The target is a DUF1330 domain-containing protein from Alphaproteobacteria, or possibly one domain of it. The binding site centres on a helical stretch and extends onto neighbouring loops and strands.

Target: MSKGYVVALLKLTNKEHFVNDYATKVPAIIEEFGGRIVARTPNAHFREGKEFSLHVVVEFDDFEKGKEMMNSEKFKTIQEFRRANTDEDNSSFMLLEGGDTIS

Starting antibody Fv: VH: EVQLVESGGGLVQPGRSLTLSCGASGFTSDISLYHWVRQAPGKGLEWVSGIIVGFGFVGYADSVKGRFIISRDNAKNSLYLHMRSLTAEDTALYYCAKREFTADSSSGAFQYWGQGTLVTVSS VL: QSVLTQPPSVSAAPGQKVAISCSGSTSKTLKEGVSWYQQFPGTAPKLLLYDNNKRPSGIPDRFSGSKSGTSATLGITGLQTGDEAVYFCSTYDSDTQQKLFGGGTKLTVL

Here is the predicted structure of the unmutated complex.
């Protein structure tokens, strides 16, 4: 059983709408699928490359639960609010399987 | 019932600093959006600064960026505007304004307003 | 510096209707939605409309709003002498991350 990680590096276009419609509501959905927010911060202590408004890491003990969340209707629906309030071309959002898969 | 009361205004000389306060009561949410909006005598409204409490997102108008700092004391439910390097163009009535986050997802509006505190910058 | 442009004044007789325009610099300036504020002399502004056309509780339906292209409009029907005030439009410009106000429109009811 491998861990799962959601990594989100977001350039926000409307911080007020993002907070109201997405950021205050999505933690309950993440918790429903067994995930927890292990980092969520506007500040990076070290940065190379693009600047972002918000940096998020979510951890799942079971990667399959992360996949279930990604496919759920609740999560898909709320993601539209994230997309509406970010610059998608300059943001990244991904689910990663834990472990070193390069070998 | 939300109530906003500004204080700290007064007469100051150019180049000096001043701190405004906004006392707020009647909150129903841990996450709130506060703004400072100013109005020069006989002129229109100008957004100065905003903060999303809980997330630490802050914003500033270009005219005050680098000189003004918005902050919040959660224990006192107080909002501050720290103003440095004041000029005559900063003379205005300064309003504290607020929006609560509600089920209505589309509010970028200034829903609640205080009555303002006057700042006069003059030599 | 982004600008919302409003006419400085409009006037109409009691019972008539009036439209107050608010124009953005580009077609995207108003994309986050427009709010409108009413201000009587010596008082704080009061929210009149948000999200282009939505009325808060207590605002009568003779106040209406619309947005098309680079412009938004506040409409007031059945004008009353008590409507004499300054009206401001406002929006959030996501490109500059600035809250913007128009210059205000003084409504005179004669």
């Amino acid at each position: 059983m491998s861990k799962g990680y959601v990594v989100a590096l977001l350039k926000l276009t409307n911080k007020e709408h993002f907070v109201n419609d997405y950021a205050t509501k999505v933690p309950a959905i993440i918790e429903e699928f067994g995930g927890r927010i292990v980092a969520r911060t506007p500040n990076a202590h070290f940065r190379e490359g693009k600047e972002f408004s918000l940096h998020v890491v979510v951890e799942f003990d079971d990667f399959e639960k992360g996949k279930e969340m990604m496919n759920s209707e609740k999560f898909k629906t709320i993601q539209e609010f994230r997309r509406a309030n970010t610059d998608e071309d300059n943001s990244s959002f991904m689910l990663l399987e834990g472990g070193d898969t390069i070998s | 019932e939300v109530q906003l009361v500004e204080s700290g205004g007064g007469l100051v000389q150019p180049g000096r600093s001043l701190t405004l306060s906004c006392g707020a009561s009647g909150f129903t949410s841990d996450i709130s959006l506060y703004h400072w909006v100013r109005q020069a005598p006989g002129k229109g409204l100008e957004w100065v600064s905003g903060i999303i409490v809980g997330f630490g997102f802050v914003g500033y108008a270009d005219s005050v960026k680098g000189r003004f700092i918005i902050s919040r004391d959660n224990a006192k439910n107080s909002l501050y505007l720290h103003m440095r390097s004041l000029t005559a163009e900063d003379t205005a009535l300064y309003y504290c304004a607020k929006r609560e986050f509600t089920a209505d997802s589309s509010s970028g509006a200034f829903q609640y307003w205080g009555q303002g505190t006057l700042v006069t910058v003059s030599s | 510096q982004s600008v919302l442009t409003q006419p400085p004044s409009v006037s109409a007789a009691p019972g008539q209707k009036v439209a107050i325009s608010c124009s953005g610099s580009t077609s995207k300036t108003l994309k986050e939605g427009v709010s409108w504020y009413q201000q009587f002399p010596g008082t704080a502004p009061k929210l009149l409309l948000y999200d282009n056309n939505k009325r808060p509780s207590g605002i009568p339906d003779r106040f209406s709003g619309s947005k098309s292209g680079t412009s938004a409009t506040l409409g007031i029907t059945g004008l009353q002498t008590g409507d004499e005030a300054v009206y401001f439009c406002s929006t959030y410009d996501s490109d500059t991350q600035q809250k913007l106000f128009g210059g205000g429109t003084k409504l005179t009811v004669l």

Antibody residues are marked HC (heavy chain) or LC (light chain) and numbered sequentially along each chain; unmarked residues are the target's. Each variant is compared with the parent, the best design so far. All structures and binding effects are computed rather than measured, and may be mistaken.

## Variant 1: LC Y92Q

Q: LC Y92, in CDR-L3, packs against N14. Is LC Y92Q predicted to be affinity-enhancing, affinity-reducing or affinity-neutral?

A: Affinity-neutral, so the parent stays. The glutamine only grazes N14 and E16. HC R99 gains a salt bridge to E16 while LC Q97 loses its hydrogen bond to the L12 backbone, changes that may cancel.

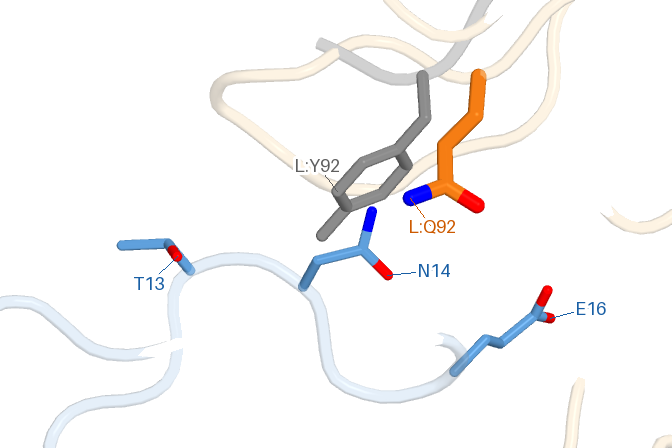
LC Y92Q near target T13, N14 and E16, with the old side chain gray, the new one orange and target residues blue. Each close-up shows one of several predicted models, with close polar atoms joined by dashes; a bond that most other predictions lack is treated as absent in the text.

## Variant 2: HC L33V + HC S105G + LC S94G

Q: HC L33 (CDR-H1) packs on E16, HC S105 (CDR-H3) hydrogen-bonds to N20 through backbone, and LC S94 (CDR-L3) brushes T13. Would this variant bind less well than the parent?

A: No, it is predicted to bind about as well, and is set aside. Valine still reaches E16, while the glycines make only glancing contact. The HC R99 salt bridge to E16 appears again, perhaps offsetting the lost hydrogen bond.

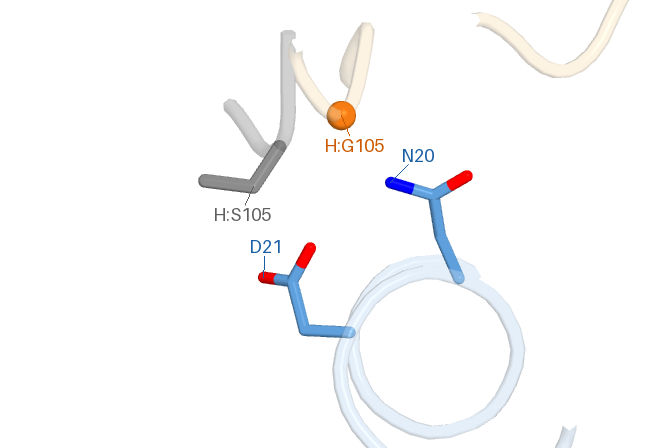
HC S105G with target N20 and D21.

## Variant 3: LC E32D

Q: LC E32, in CDR-L1, packs on N14 and hydrogen-bonds to it. In your opinion, does LC E32D push predicted affinity up or down?

A: Neither, it seems, and the parent stands. The shorter acid keeps the bond to N14 but packs on H17, which also gains a hydrogen bond from HC S107. This looks like an even trade.

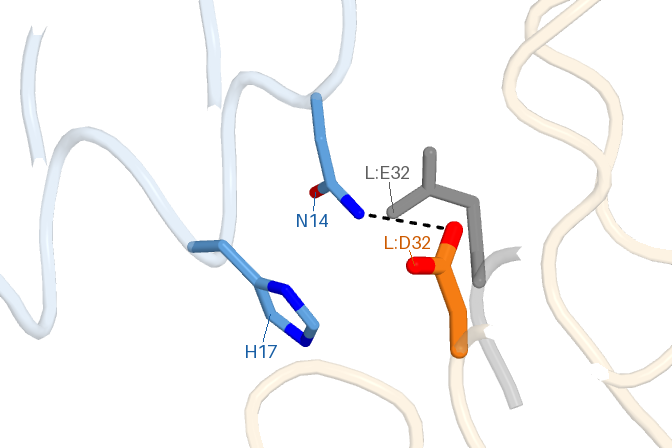
LC E32D with target N14 and H17.

## Variant 4: LC Q97E

Q: LC Q97, in CDR-L3, hydrogen-bonds to the L12 backbone. What is the net effect of LC Q97E on binding?

A: No net effect is predicted, so it is not kept. The backbone bond goes, and the glutamate only skims K15, probably too loosely to profit from the opposite charge.

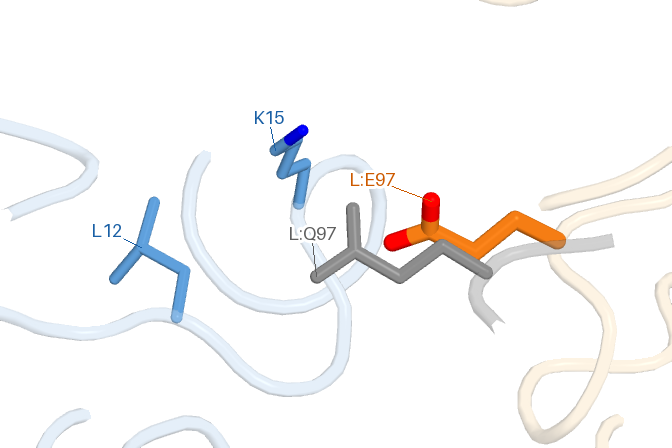
LC Q97E with target L12 and K15.

## Variant 5: HC L33K + HC I52L + HC F57D

Q: HC L33 packs on E16. In CDR-H2, HC I52 rests on K15, E16 and V19, and HC F57 on L12, K15, V19, P42 and L54. Does this combination weaken binding?

A: Yes, severely in the prediction, and it is dropped. The variant cannot be placed reliably on the target. Putting aspartate against a largely hydrophobic patch is a plausible cause, but any of the mutations could contribute.

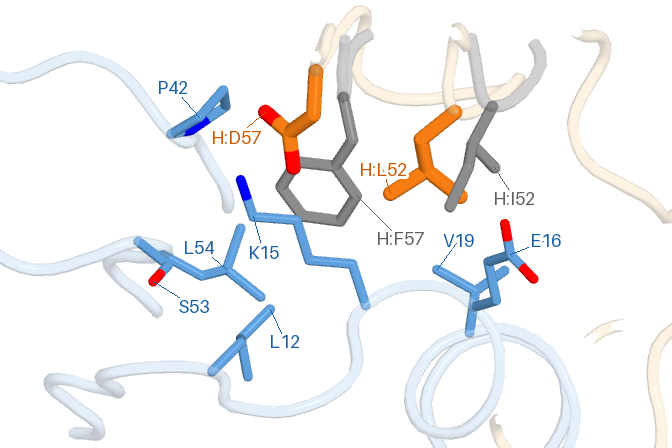
HC F57D + HC I52L, laid onto the parent's pose, with target L12, K15, E16, V19, P42 and L54.

## Variant 6: HC L33T + HC F101M + LC E32G

Q: HC L33 contacts E16, HC F101 (CDR-H3) packs on V19 and N20, and LC E32 bonds to N14. Compared with the parent, does this version have improved binding?

A: No, predicted binding declines sharply, and the parent remains. No trustworthy binding arrangement emerges. Giving up hydrophobic bulk, a ring and a hydrogen-bonding side chain together may remove too much support.

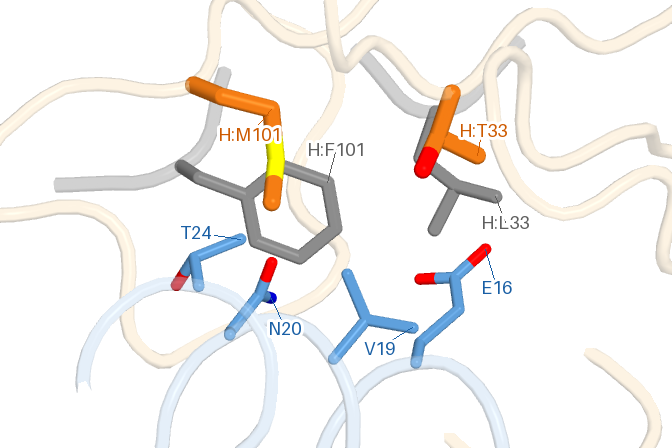
HC F101M + HC L33T with target E16, V19, N20 and T24.

## Variant 7: HC F101H

Q: HC F101 lies against V19 and N20. How would you categorise the predicted effect of HC F101H on affinity?

A: Affinity-reducing, so phenylalanine stays. Histidine packs on N20 and hydrogen-bonds to it, but leaves V19. The new bond apparently does not repay the loss of a larger, more hydrophobic ring.

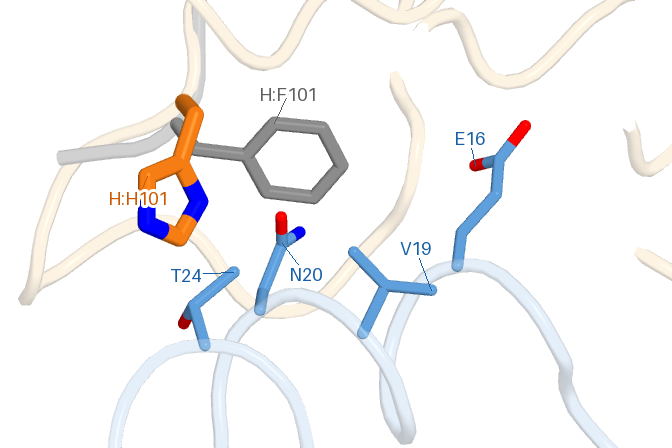
HC F101H with target E16, V19, N20 and T24.

## Variant 8: HC L33F + LC S94T + LC Q97E

Q: HC L33 packs on E16, LC S94 lightly touches T13, and LC Q97 bonds to the L12 backbone. Would this variant bind less well than the parent?

A: No, it is predicted to bind far better and becomes the parent. HC F33 covers E16, V19 and N20, though HC F101 leaves V19. LC T94 packs on T13, and salt bridges join LC E97 to K15 and HC R99 to E16. Fuller packing and paired charges may reinforce each other, but no single mutation can be credited; LC Q97E alone was neutral.

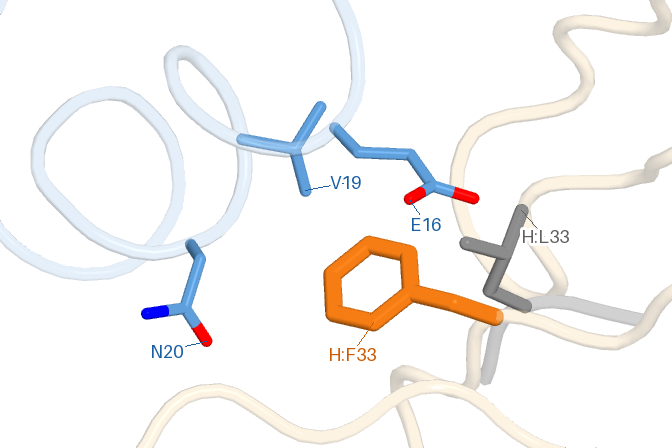
HC L33F with target E16, V19 and N20.

## Variant 9: LC Y92Q

Q: In this parent, LC Y92 packs on N14 and hydrogen-bonds to the T13 backbone. Do you expect LC Y92Q to move affinity up or down?

A: Up, by prediction, and it is carried forward. The glutamine hydrogen-bonds to N14, while LC E97 settles against N14 and K15 and bonds to the K15 backbone. The same mutation was neutral earlier, so its benefit may depend on making room for LC E97.

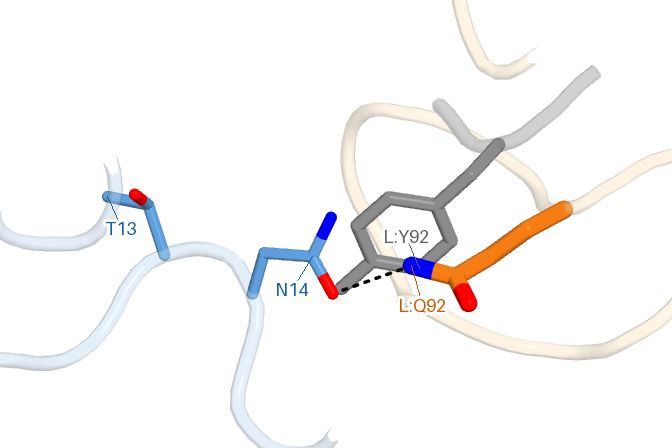
LC Y92Q with target T13 and N14.

## Variant 10: LC E32D + LC K99H

Q: LC E32 hydrogen-bonds to N14, and LC K99 (CDR-L3) now only grazes E16. What is the net effect of changing both?

A: A predicted net gain, making this the parent. LC D32 packs on H17 and hydrogen-bonds to it, while LC H99 remains peripheral. HC F55 reaches L54, although HC F101 and LC E97 lose some packing. The fit to H17 may help, but this pair cannot separate the contributions.

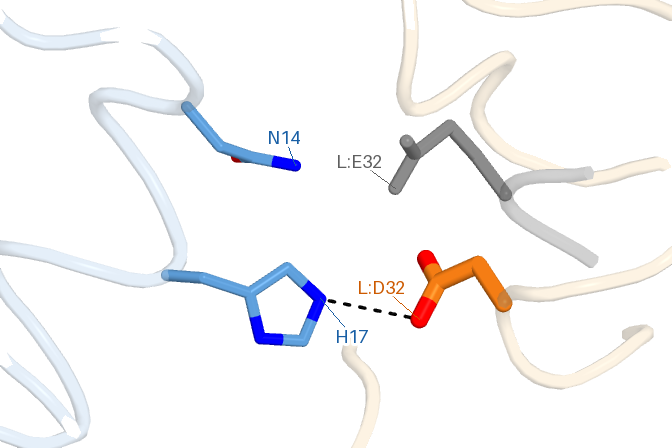
LC E32D with target N14 and H17.

## Variant 11: HC F101W + HC S106N

Q: In CDR-H3, HC F101 packs on N20 and HC S106 brushes H17. Does this pair weaken binding?

A: No, predicted binding looks unaffected, and the parent is retained. Tryptophan holds N20 and extends to E16, while asparagine stays at the fringe. A large hydrophobic ring seems sufficient here, with no evident reward for extra size.

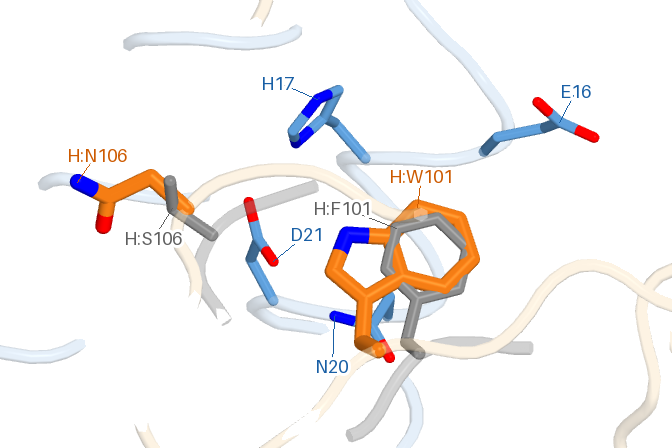
HC F101W + HC S106N with target E16, H17, N20 and D21.

## Variant 12: HC F33M

Q: HC F33 now packs on E16 and V19. Does HC F33M improve on the parent's binding?

A: No, predicted binding is on a par, so phenylalanine stays. Methionine covers the same residues, suggesting that hydrophobic reach matters more here than aromaticity.

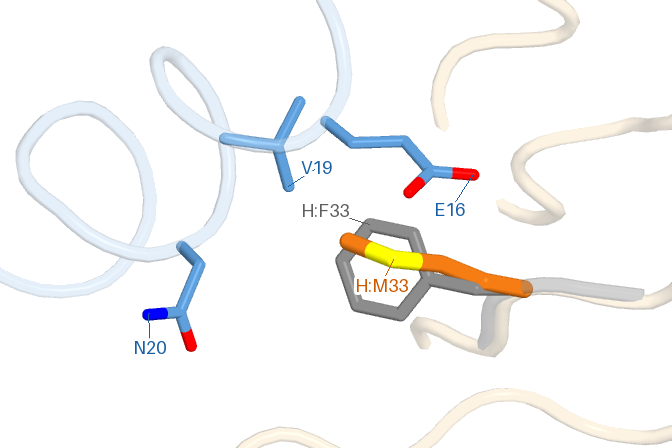
HC F33M with target E16, V19 and N20.

## Variant 13: HC F55Y + HC F57L + HC S106F

Q: HC F55 (CDR-H2) packs on V19, A23, R40 and L54, HC F57 on L12, K15, V19 and L54, and HC S106 skims H17. Is this variant predicted to enhance affinity, reduce it or leave it alone?

A: To reduce it, so it is discarded. HC Y55 bonds to the A23 backbone but loses L54, HC L57 retains only K15, and HC F106 makes a backbone hydrogen bond with H17. Lost hydrophobic packing probably outweighs the new bonds, though no mutation is isolated.

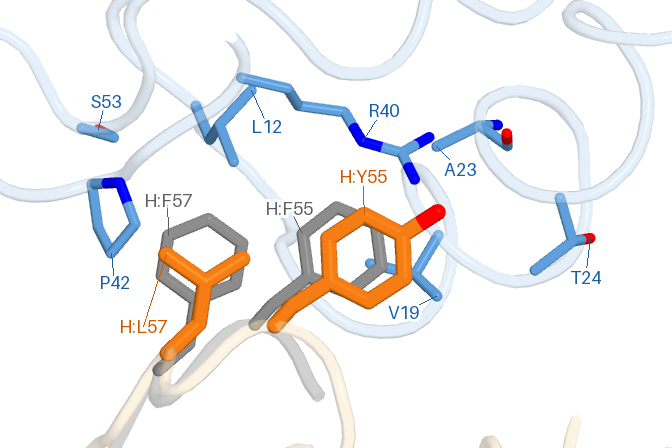
HC F55Y + HC F57L with target L12, V19, A23, R40 and P42.

## Variant 14: HC I52L

Q: HC I52 sits against K15, E16 and V19. Would the HC I52L variant bind less well than the parent?

A: Yes, far less well by prediction, so isoleucine stays. Leucine keeps V19 but loses K15 and E16. The side chains are equal in size, so isoleucine's branch near the backbone probably supplies the fit. This may also partly explain variant 5.

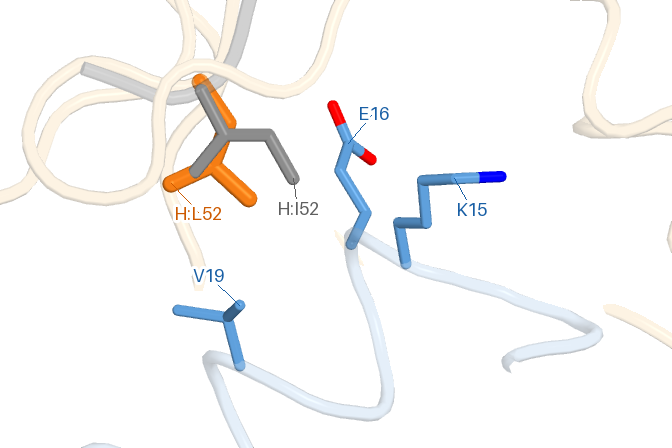
HC I52L with target K15, E16 and V19.

## Variant 15: LC D32E

Q: LC D32 packs on H17 and hydrogen-bonds to it. Would you say LC D32E sends predicted affinity up or down?

A: Down, so aspartate stays. Glutamate bonds to both N14 and H17 but no longer packs on H17. The shorter side chain may sit more snugly in this parent, although the two acids were level in the starting design.

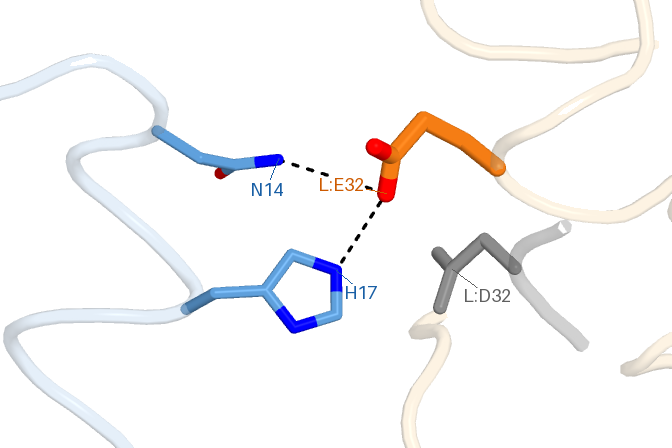
LC D32E with target N14 and H17.

## The resulting design and its target

The best design is variant 10, carrying HC L33F + LC E32D + LC Y92Q + LC S94T + LC Q97E + LC K99H. It is predicted to bind far better than the start, with a confidently modelled interface.

Final sequence: VH: EVQLVESGGGLVQPGRSLTLSCGASGFTSDISFYHWVRQAPGKGLEWVSGIIVGFGFVGYADSVKGRFIISRDNAKNSLYLHMRSLTAEDTALYYCAKREFTADSSSGAFQYWGQGTLVTVSS VL: QSVLTQPPSVSAAPGQKVAISCSGSTSKTLKDGVSWYQQFPGTAPKLLLYDNNKRPSGIPDRFSGSKSGTSATLGITGLQTGDEAVYFCSTQDTDTEQHLFGGGTKLTVL

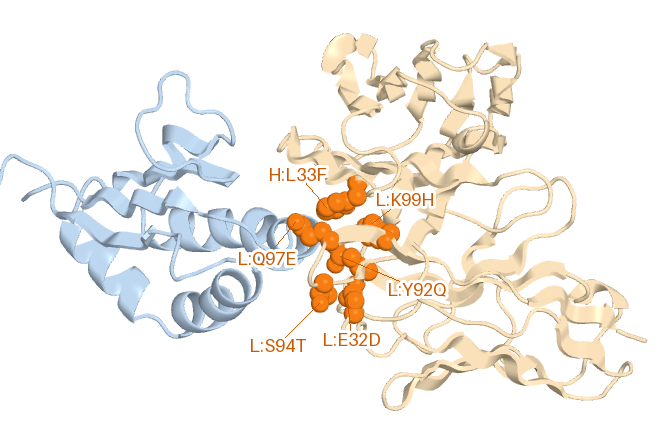
The whole final complex, with the target pale blue, the binder pale orange and side chains that differ from the start as orange spheres.

The predictions favor hydrophobic cover around V19: isoleucine at HC 52, phenylalanines at HC 55 and HC 57 reaching L54, and phenylalanine or methionine at HC 33. Beside N20, they favor a large hydrophobic ring at HC 101.

Around that core, they favor matched polar partners: LC E97 for K15, HC R99 and HC H35 for E16, LC Q92 for N14, and LC D32 for H17. The three light-chain mutations among these were each neutral alone at the start, so they appear to depend on their neighbours.

The predictions argue against leucine at HC 52, histidine at HC 101 and, in the final setting, glutamate at LC 32. Less certainly, they disfavor small or charged residues at HC 57. Above all, they discourage trading close packing for an extra hydrogen bond.